The binder, an antibody Fv, covers a surface made mostly of strands, with a few adjoining loops, where aromatic and aliphatic side chains lie among charged ones. This surface belongs to a LytTR family transcriptional regulator from an Acidobacteriota bacterium, and the sequence may represent just one domain.

Target: MRRVLEEVRSAAAPPKYLKRLAVKNASHTFILQTDEIDWIGAAGNYVELHVGRETHLIRERLSHLEQKLDPEKFARVHRSTIVRVERIKTLHPLFNGDYLIVLHTGAKLNASRIYQEKLLSLLTE

Starting Fv: VH: EVKLVESGGGLVKPGGSLKLSCTASGITVRLHEMSWVRQIPEKRLEWVASIDTDGNIYYPDSVKGRFTISRDNVRNILYLQMSSLRSEDTALYYCARRLLFEYWGQGTLVTVSS VL: DIVMTQAAFSNPVTLGTSASISCRSTKSLQRPNQAGSLYWYLQKPGQSPQLLIYQVSNRASGVPDRFSSSGSGTDFTLRISRVEAEDVGVYYCAQDLGVLATFGGGTKLEIK

Predicted starting complex, target first:
């Protein structure tokens, strides 16, 4: 079990949105660029940062992280899930009105009706 | 309305080859992960091939090297080329959409016997 | 490979009563924050499989609410309340967690 928590400030002109996260494991801290993230899942008092086949934990609430992330690049799609929109391979309607998101990594995520309006608007840009 | 229609089944000797077709309407084959699933006479269902929207192809070990899935995106047809056929390949072969395996054709029967 | 195990026959049931069909997998099918990968199908005599339940517990379009499914990890159950004659057939569970999709051997529902 790795426990990680951090944030990092860019030295360039201050961006409106978070570009980097410091992720701490048992032996060291490394810097994760937000554009490496495929999707983010809620996990109690932590969020899971999914990067390819790797999962990193940071102590954060999903709603707080959502506010820090670029809303043109990240969309809340479920009460427990934020997705990076450009990583979506396909989007399929389900019988109950939800959507199934298939990422290029093969991960399958539910997009609930409440959250899908923003996602659909971003896919038409 | 989605409709999948398989064809090309028949009787073939062990070691032989056969090409199955699945003609699709109401669904665009290129835009979905499509699969072949066979039903062995003892009622077992077995997935045997998939092709996804990026063109990646997947097989179980039981048919790898002997079966080839492909598609014709212009004609909207999914294919299964089978070679080195064995008696245990005798089955009803279905075309299906893999998202939920919610669309199936009626199947085409392949019988491998000497 | 994930093996899906079902008994070949359910206990015979009287019309209007309840039936349960069990399915067990050799590996957990639960992945937090991802879509569930357990499905139920009915194959009526002479027909192709039809989807009943997707993602463990969701009914497909047109499936009556007397069908329900529950379970987690490796153990799953399909329940049919008020069994009707049209429910006769073979019920398959399936998993589609990764590259290899696998199906159970099927459970035949019989009416007394």

All structures here are predicted, and each verdict on binding comes from scoring a modelled interface, not from an experiment. Antibody residues are numbered sequentially along each chain. Every variant is made from the current lead, initially the starting Fv, and compared with it.

What happens with light-chain A35P, in CDR-L1?

Prediction: The variant is inferior by the score. Ala35 packs against target Lys108 and shares a backbone-to-backbone hydrogen bond with it, whereas proline rests on target Asn110 instead. Proline has no amide hydrogen and restricts the loop, which may explain the broken pairing. New hydrogen bonds elsewhere do not compensate, and light-chain Leu51 leaves target Phe95.

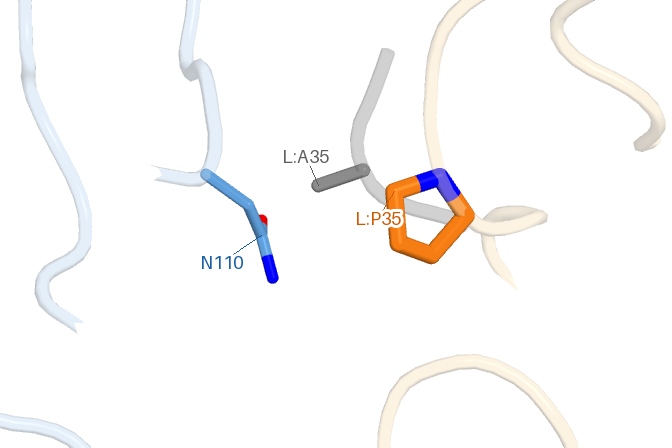
Light-chain A35P near target Asn110, with the old binder laid onto the new pose, the old side chain gray, the new one orange and target residues blue. Only one of the repeated predictions is pictured each time, with dashes for its possible hydrogen bonds; the discussion ignores those that don't recur across predictions.

What does heavy-chain L99I do in CDR-H3?

Prediction: It is predicted to be beneficial and becomes the current lead. Isoleucine packs on target His92 and Leu100, just as leucine does. Elsewhere, the backbone of light-chain Asp96 gains a hydrogen bond to target Lys108, while light-chain Tyr54 loses one to target Asn96. Branching closer to the backbone may seat the loop more favorably.

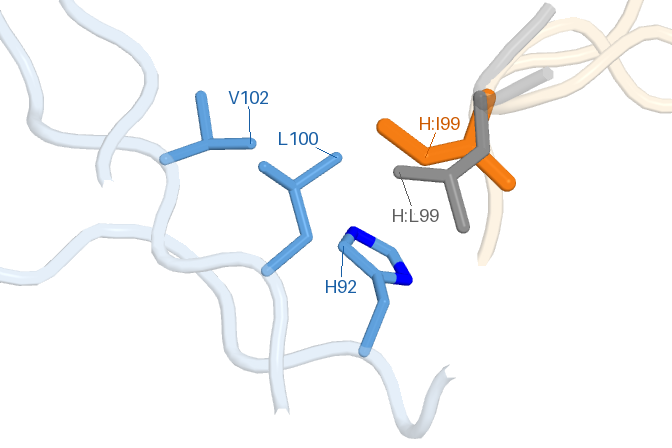
Heavy-chain L99I beside target His92, Leu100 and Val102.

How does heavy-chain E33Y, in CDR-H1, fare?

Prediction: It brings a large predicted loss. Glu33 has no consistent contact with the target, and with tyrosine the complex cannot be modelled reliably. The contacts therefore leave the result unexplained.

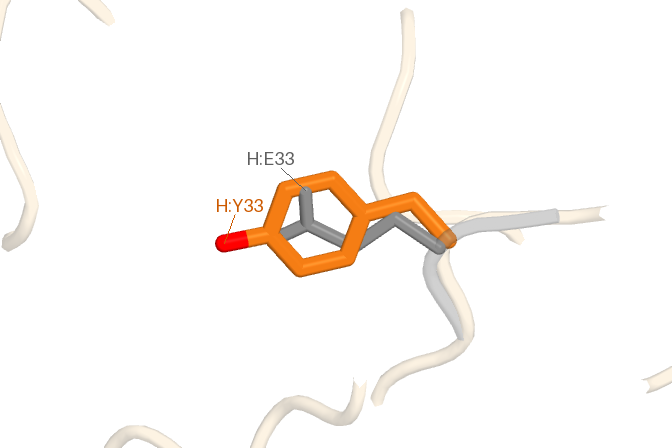
Heavy-chain E33Y laid onto the earlier design's pose, with no target residue near enough to draw.

And heavy-chain L100Y, in CDR-H3?

Prediction: This mutation is predicted to be strongly deleterious. The binder's leucine lies against target Leu94 and Phe95, a nonpolar patch well suited to it. The tyrosine variant has no trustworthy pose, so it is only an inference that a longer, rigid ring with a hydroxyl fits poorly here.

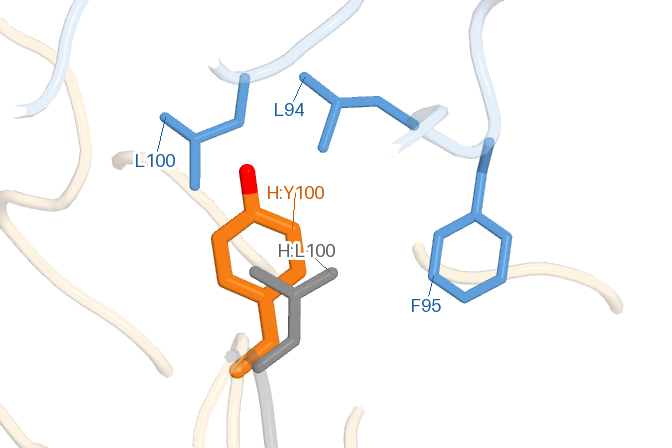
Heavy-chain L100Y with target Leu94, Phe95 and Leu100.

What follows from heavy-chain I99W?

Prediction: The variant is far inferior by the score. Tryptophan keeps isoleucine's contacts with target His92 and Leu100 and also reaches Thr90, while heavy-chain Asp54 and Arg97 pick up contacts. However, light-chain Asn33 loses its packing on target Trp39 and Gly41 and its hydrogen bond to the Ala42 backbone. The bulky ring may shift the Fv enough to unseat CDR-L1.

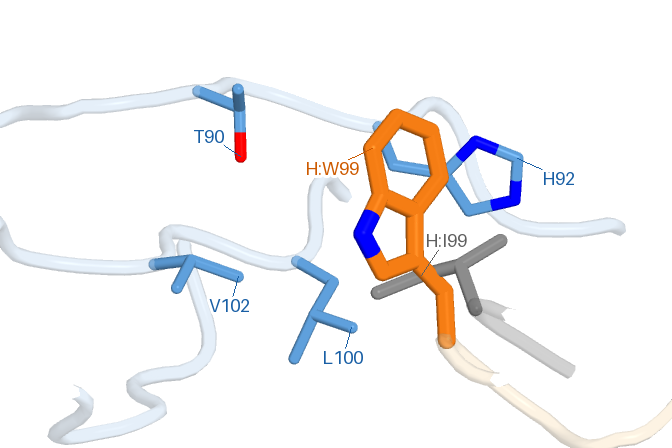
Heavy-chain I99W among target Thr90, His92, Leu100 and Val102.

Does heavy-chain T53L, in CDR-H2, change anything?

Prediction: It is predicted to be neutral, and the lead keeps threonine. Thr53 packs on target Thr90, and leucine extends that contact to Lys89. The position seems to accept either side chain, with the added contact bringing no clear benefit.

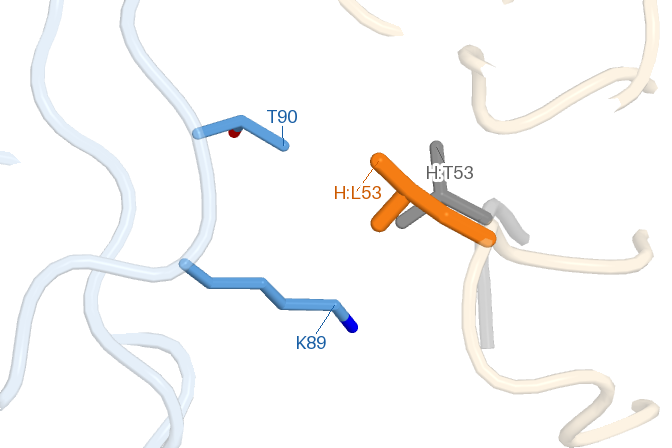
Heavy-chain T53L next to target Lys89 and Thr90.

What is the effect of light-chain A60L, in CDR-L2?

Prediction: The result is a large predicted loss. Both alanine and leucine touch target Phe95, but with leucine, light-chain Asn33 comes away from target Trp39, Gly41 and the Ala42 backbone. There may be room for little more than a methyl group, so that extra bulk displaces other parts of the light chain.

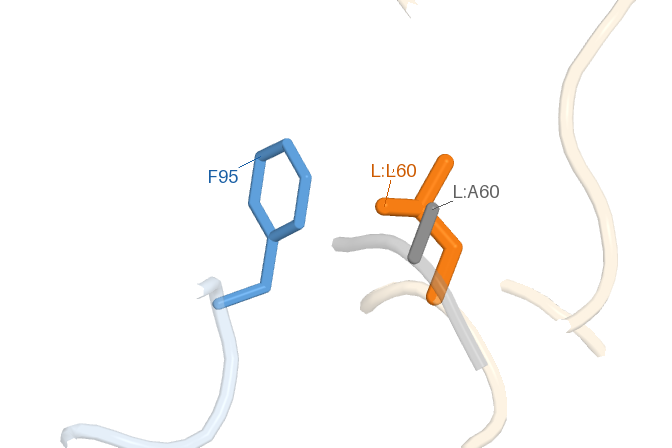
Light-chain A60L against target Phe95.

How does heavy-chain I99E compare?

Prediction: It is predicted to be highly deleterious. Glutamate still touches target His92 but gives up isoleucine's packing on target Leu100. A carboxylate is probably a poor match for that nonpolar neighbor, and a new hydrogen bond from heavy-chain Asp54 to target His104 does not offset the loss.

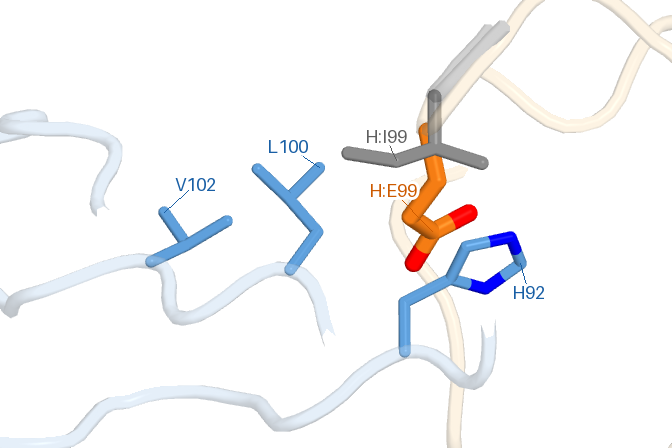
Heavy-chain I99E beside target His92, Leu100 and Val102.

What about light-chain Y54R, in the framework?

Prediction: By the score, it is much inferior. Tyr54 packs on target Leu94 and Phe95 and hydrogen-bonds to the Asn96 backbone. With arginine, the placement of the Fv is uncertain. A flexible, charged side chain plausibly cannot replace a flat ring on this hydrophobic patch.

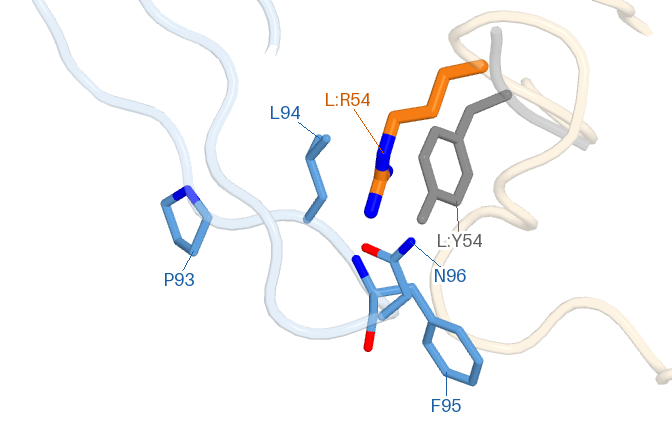
Light-chain Y54R with target Pro93, Leu94, Phe95 and Asn96.

Where does heavy-chain L100V leave the design?

Prediction: It gives a predicted loss. Leucine reaches target Leu94 and Phe95, while valine holds no lasting contact with the target, though heavy-chain Asp54 gains a hydrogen bond to target His104. Valine is probably too short. Together with the tyrosine variant, this suggests that size and shape both matter here.

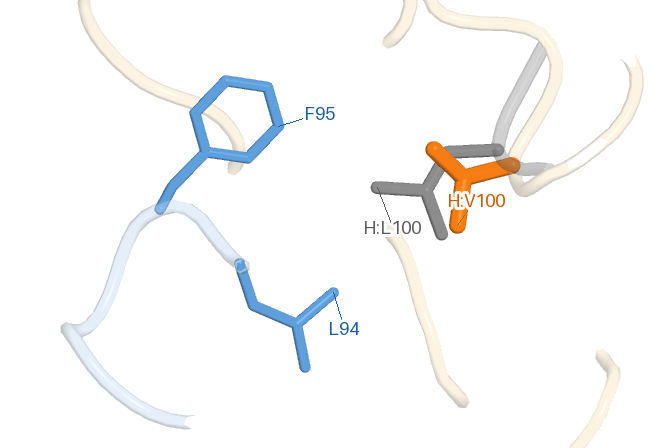
Heavy-chain L100V near target Leu94 and Phe95.

What comes of light-chain P32R, in CDR-L1?

Prediction: The variant is superior by the score and takes over as the current lead, carrying heavy-chain L99I with it. Pro32 only grazes target Trp39 and Glu48. Arginine packs on target Ala43 and forms a salt bridge with Glu48, which loses its hydrogen bond to light-chain Asn33. A long, positive side chain appears to be the better partner for this carboxylate.

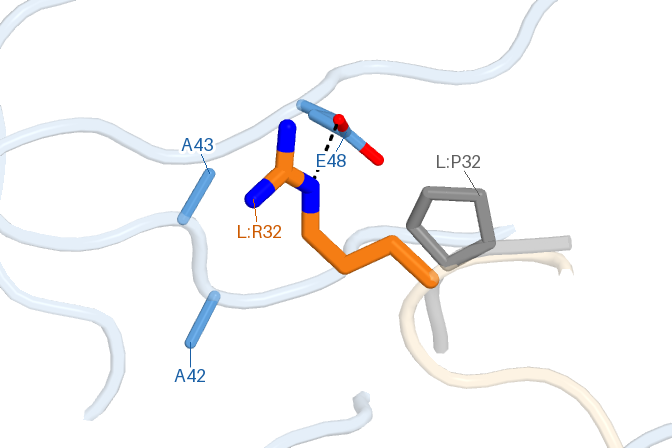
Light-chain P32R with target Ala42, Ala43 and Glu48.

What does light-chain N33D do in the same loop?

Prediction: It causes a large predicted loss. Asn33 packs on target Trp39 and Gly41 and hydrogen-bonds to Ser80 and the Ala42 backbone. Aspartate sustains none of this. Light-chain Gln34 also leaves target Trp39, and light-chain Ala35 loses its backbone bond with target Lys108. Aspartate is similar in size, so the likely causes are the missing amide donor and a negative charge near target Glu48.

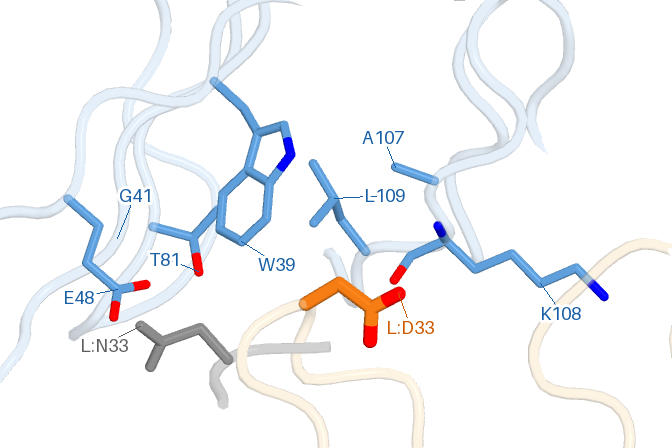
Light-chain N33D amid target Trp39, Gly41, Glu48, Thr81, Ala107, Lys108 and Leu109.

How does light-chain A60L behave in a lead that contains P32R?

Prediction: It is again strongly deleterious by the score. Leucine keeps alanine's contact with target Phe95, but this time light-chain Leu51 and Ser61 lose theirs. The disrupted contacts differ between the two backgrounds, yet both results are consistent with crowding beside Phe95.

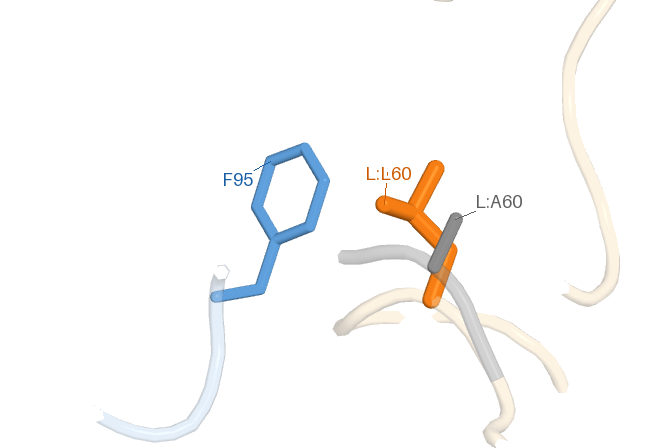
Light-chain A60L beside target Phe95.

What happens with light-chain Q55H, in CDR-L2?

Prediction: The mutation is predicted to be deleterious. Glutamine hydrogen-bonds to target Asn110, whereas histidine packs on target Leu94 and Leu100. Target Lys108 also loses its packing with light-chain Ala35 and its hydrogen bond to the light-chain Asp96 backbone. The flexible amide seems to serve better than the ring's added packing.

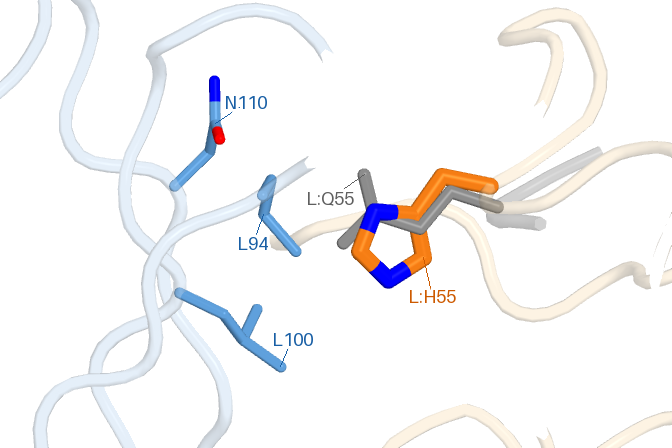
Light-chain Q55H with target Leu94, Leu100 and Asn110.

And light-chain Y54G?

Prediction: The predicted loss is large. Glycine offers nothing in place of tyrosine's contacts with target Leu94, Phe95 and Asn96. In addition, heavy-chain Ile99 slips off target Leu100, and light-chain Gln55 loses its bond to target Asn110. Given the arginine result too, the ring probably both covers the patch and helps position its neighbors.

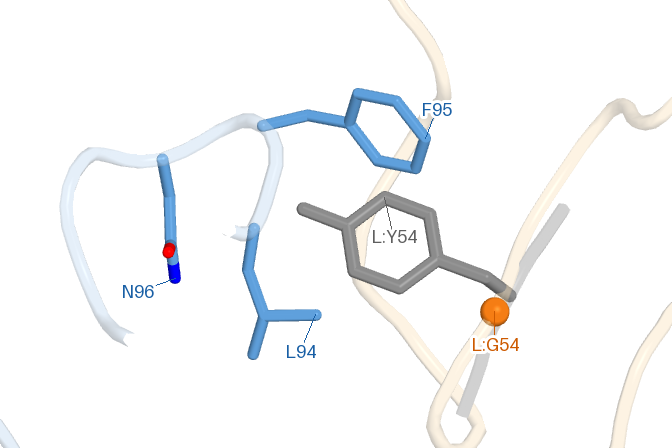
Light-chain Y54G near target Leu94, Phe95 and Asn96.

What if heavy-chain I99L restores the starting residue?

Prediction: The variant is inferior by the score, so isoleucine stays. Either isomer packs on target His92 and Leu100. With leucine, heavy-chain Asp54 gains a salt bridge to target Lys89, but the light-chain Asp96 backbone loses its hydrogen bond to target Lys108. That bond accompanies isoleucine in both comparisons with leucine, suggesting an indirect effect on the overall fit.

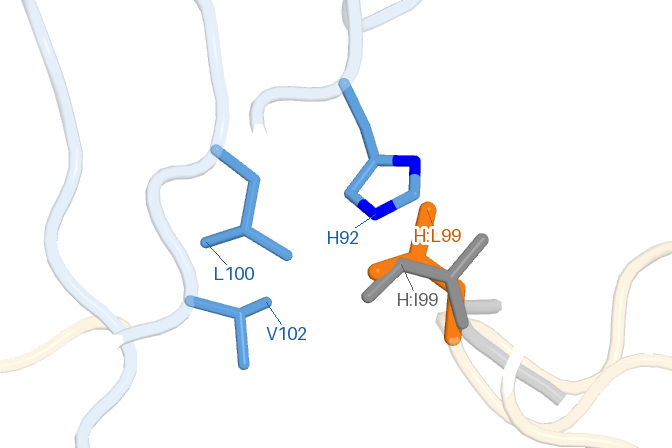
Heavy-chain I99L beside target His92, Leu100 and Val102.

How does light-chain R32Y fare?

Prediction: It is predicted to be severely deleterious. Tyrosine retains arginine's contact with target Ala43 and packs on Ala42 and Glu48, but cannot form the salt bridge. Since neither proline nor tyrosine matches arginine, charge pairing probably matters more here than filling space.

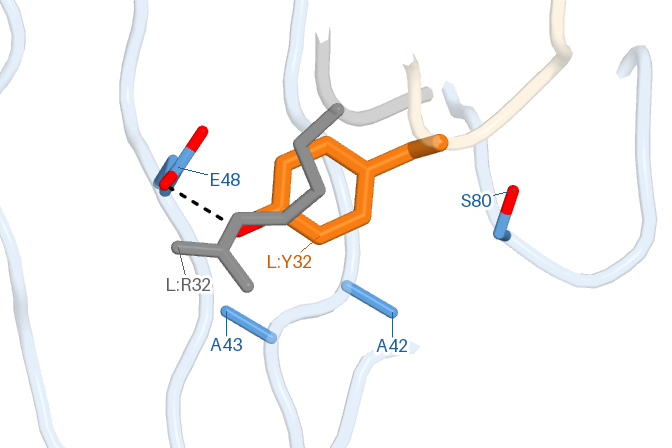
Light-chain R32Y with target Ala42, Ala43, Glu48 and Ser80.

The best design overall combines heavy-chain L99I + light-chain P32R. It is far superior to the starting Fv by the score, and its interface is predicted with confidence.

Final Fv: VH: EVKLVESGGGLVKPGGSLKLSCTASGITVRLHEMSWVRQIPEKRLEWVASIDTDGNIYYPDSVKGRFTISRDNVRNILYLQMSSLRSEDTALYYCARRILFEYWGQGTLVTVSS VL: DIVMTQAAFSNPVTLGTSASISCRSTKSLQRRNQAGSLYWYLQKPGQSPQLLIYQVSNRASGVPDRFSSSGSGTDFTLRISRVEAEDVGVYYCAQDLGVLATFGGGTKLEIK

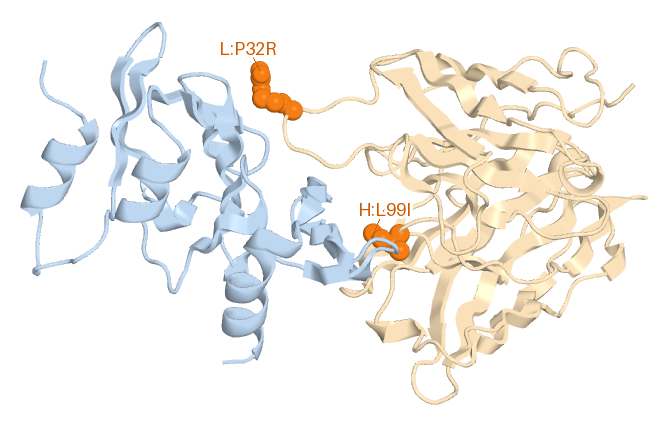
The whole final complex, with the target pale blue, the binder pale orange and the side chains that differ from the start as orange spheres.

What, then, does this target want from a binder?

Around target Leu94 and Phe95, the predictions favor closely fitted hydrophobic packing: a tyrosine ring at light-chain 54, leucine at heavy-chain 100 and a small alanine at light-chain 60. Against target His92 and Leu100, they favor a medium aliphatic side chain at heavy-chain 99, with isoleucine ahead of leucine.

The polar contacts call for specific partners. The models prefer a positive arginine at light-chain 32 for target Glu48, a neutral asparagine at light-chain 33 beside target Trp39, and glutamine at light-chain 55 for target Asn110. Light-chain Ala35 provides backbone pairing with target Lys108. The modelled salt bridges from light-chain Asp96 to target Lys108 and from heavy-chain Asp52 to target Lys89 persist, though neither aspartate is tested by mutation.

The predictions argue against extra bulk at light-chain 60 or heavy-chain 99 and 100, shortening heavy-chain Leu100, and replacing light-chain Tyr54. They also disfavor negative charge at heavy-chain 99 or light-chain 33, proline at light-chain 35, and tyrosine at light-chain 32 or heavy-chain 33. An added local contact is a poor guide to predicted binding when the same mutation loosens contacts elsewhere.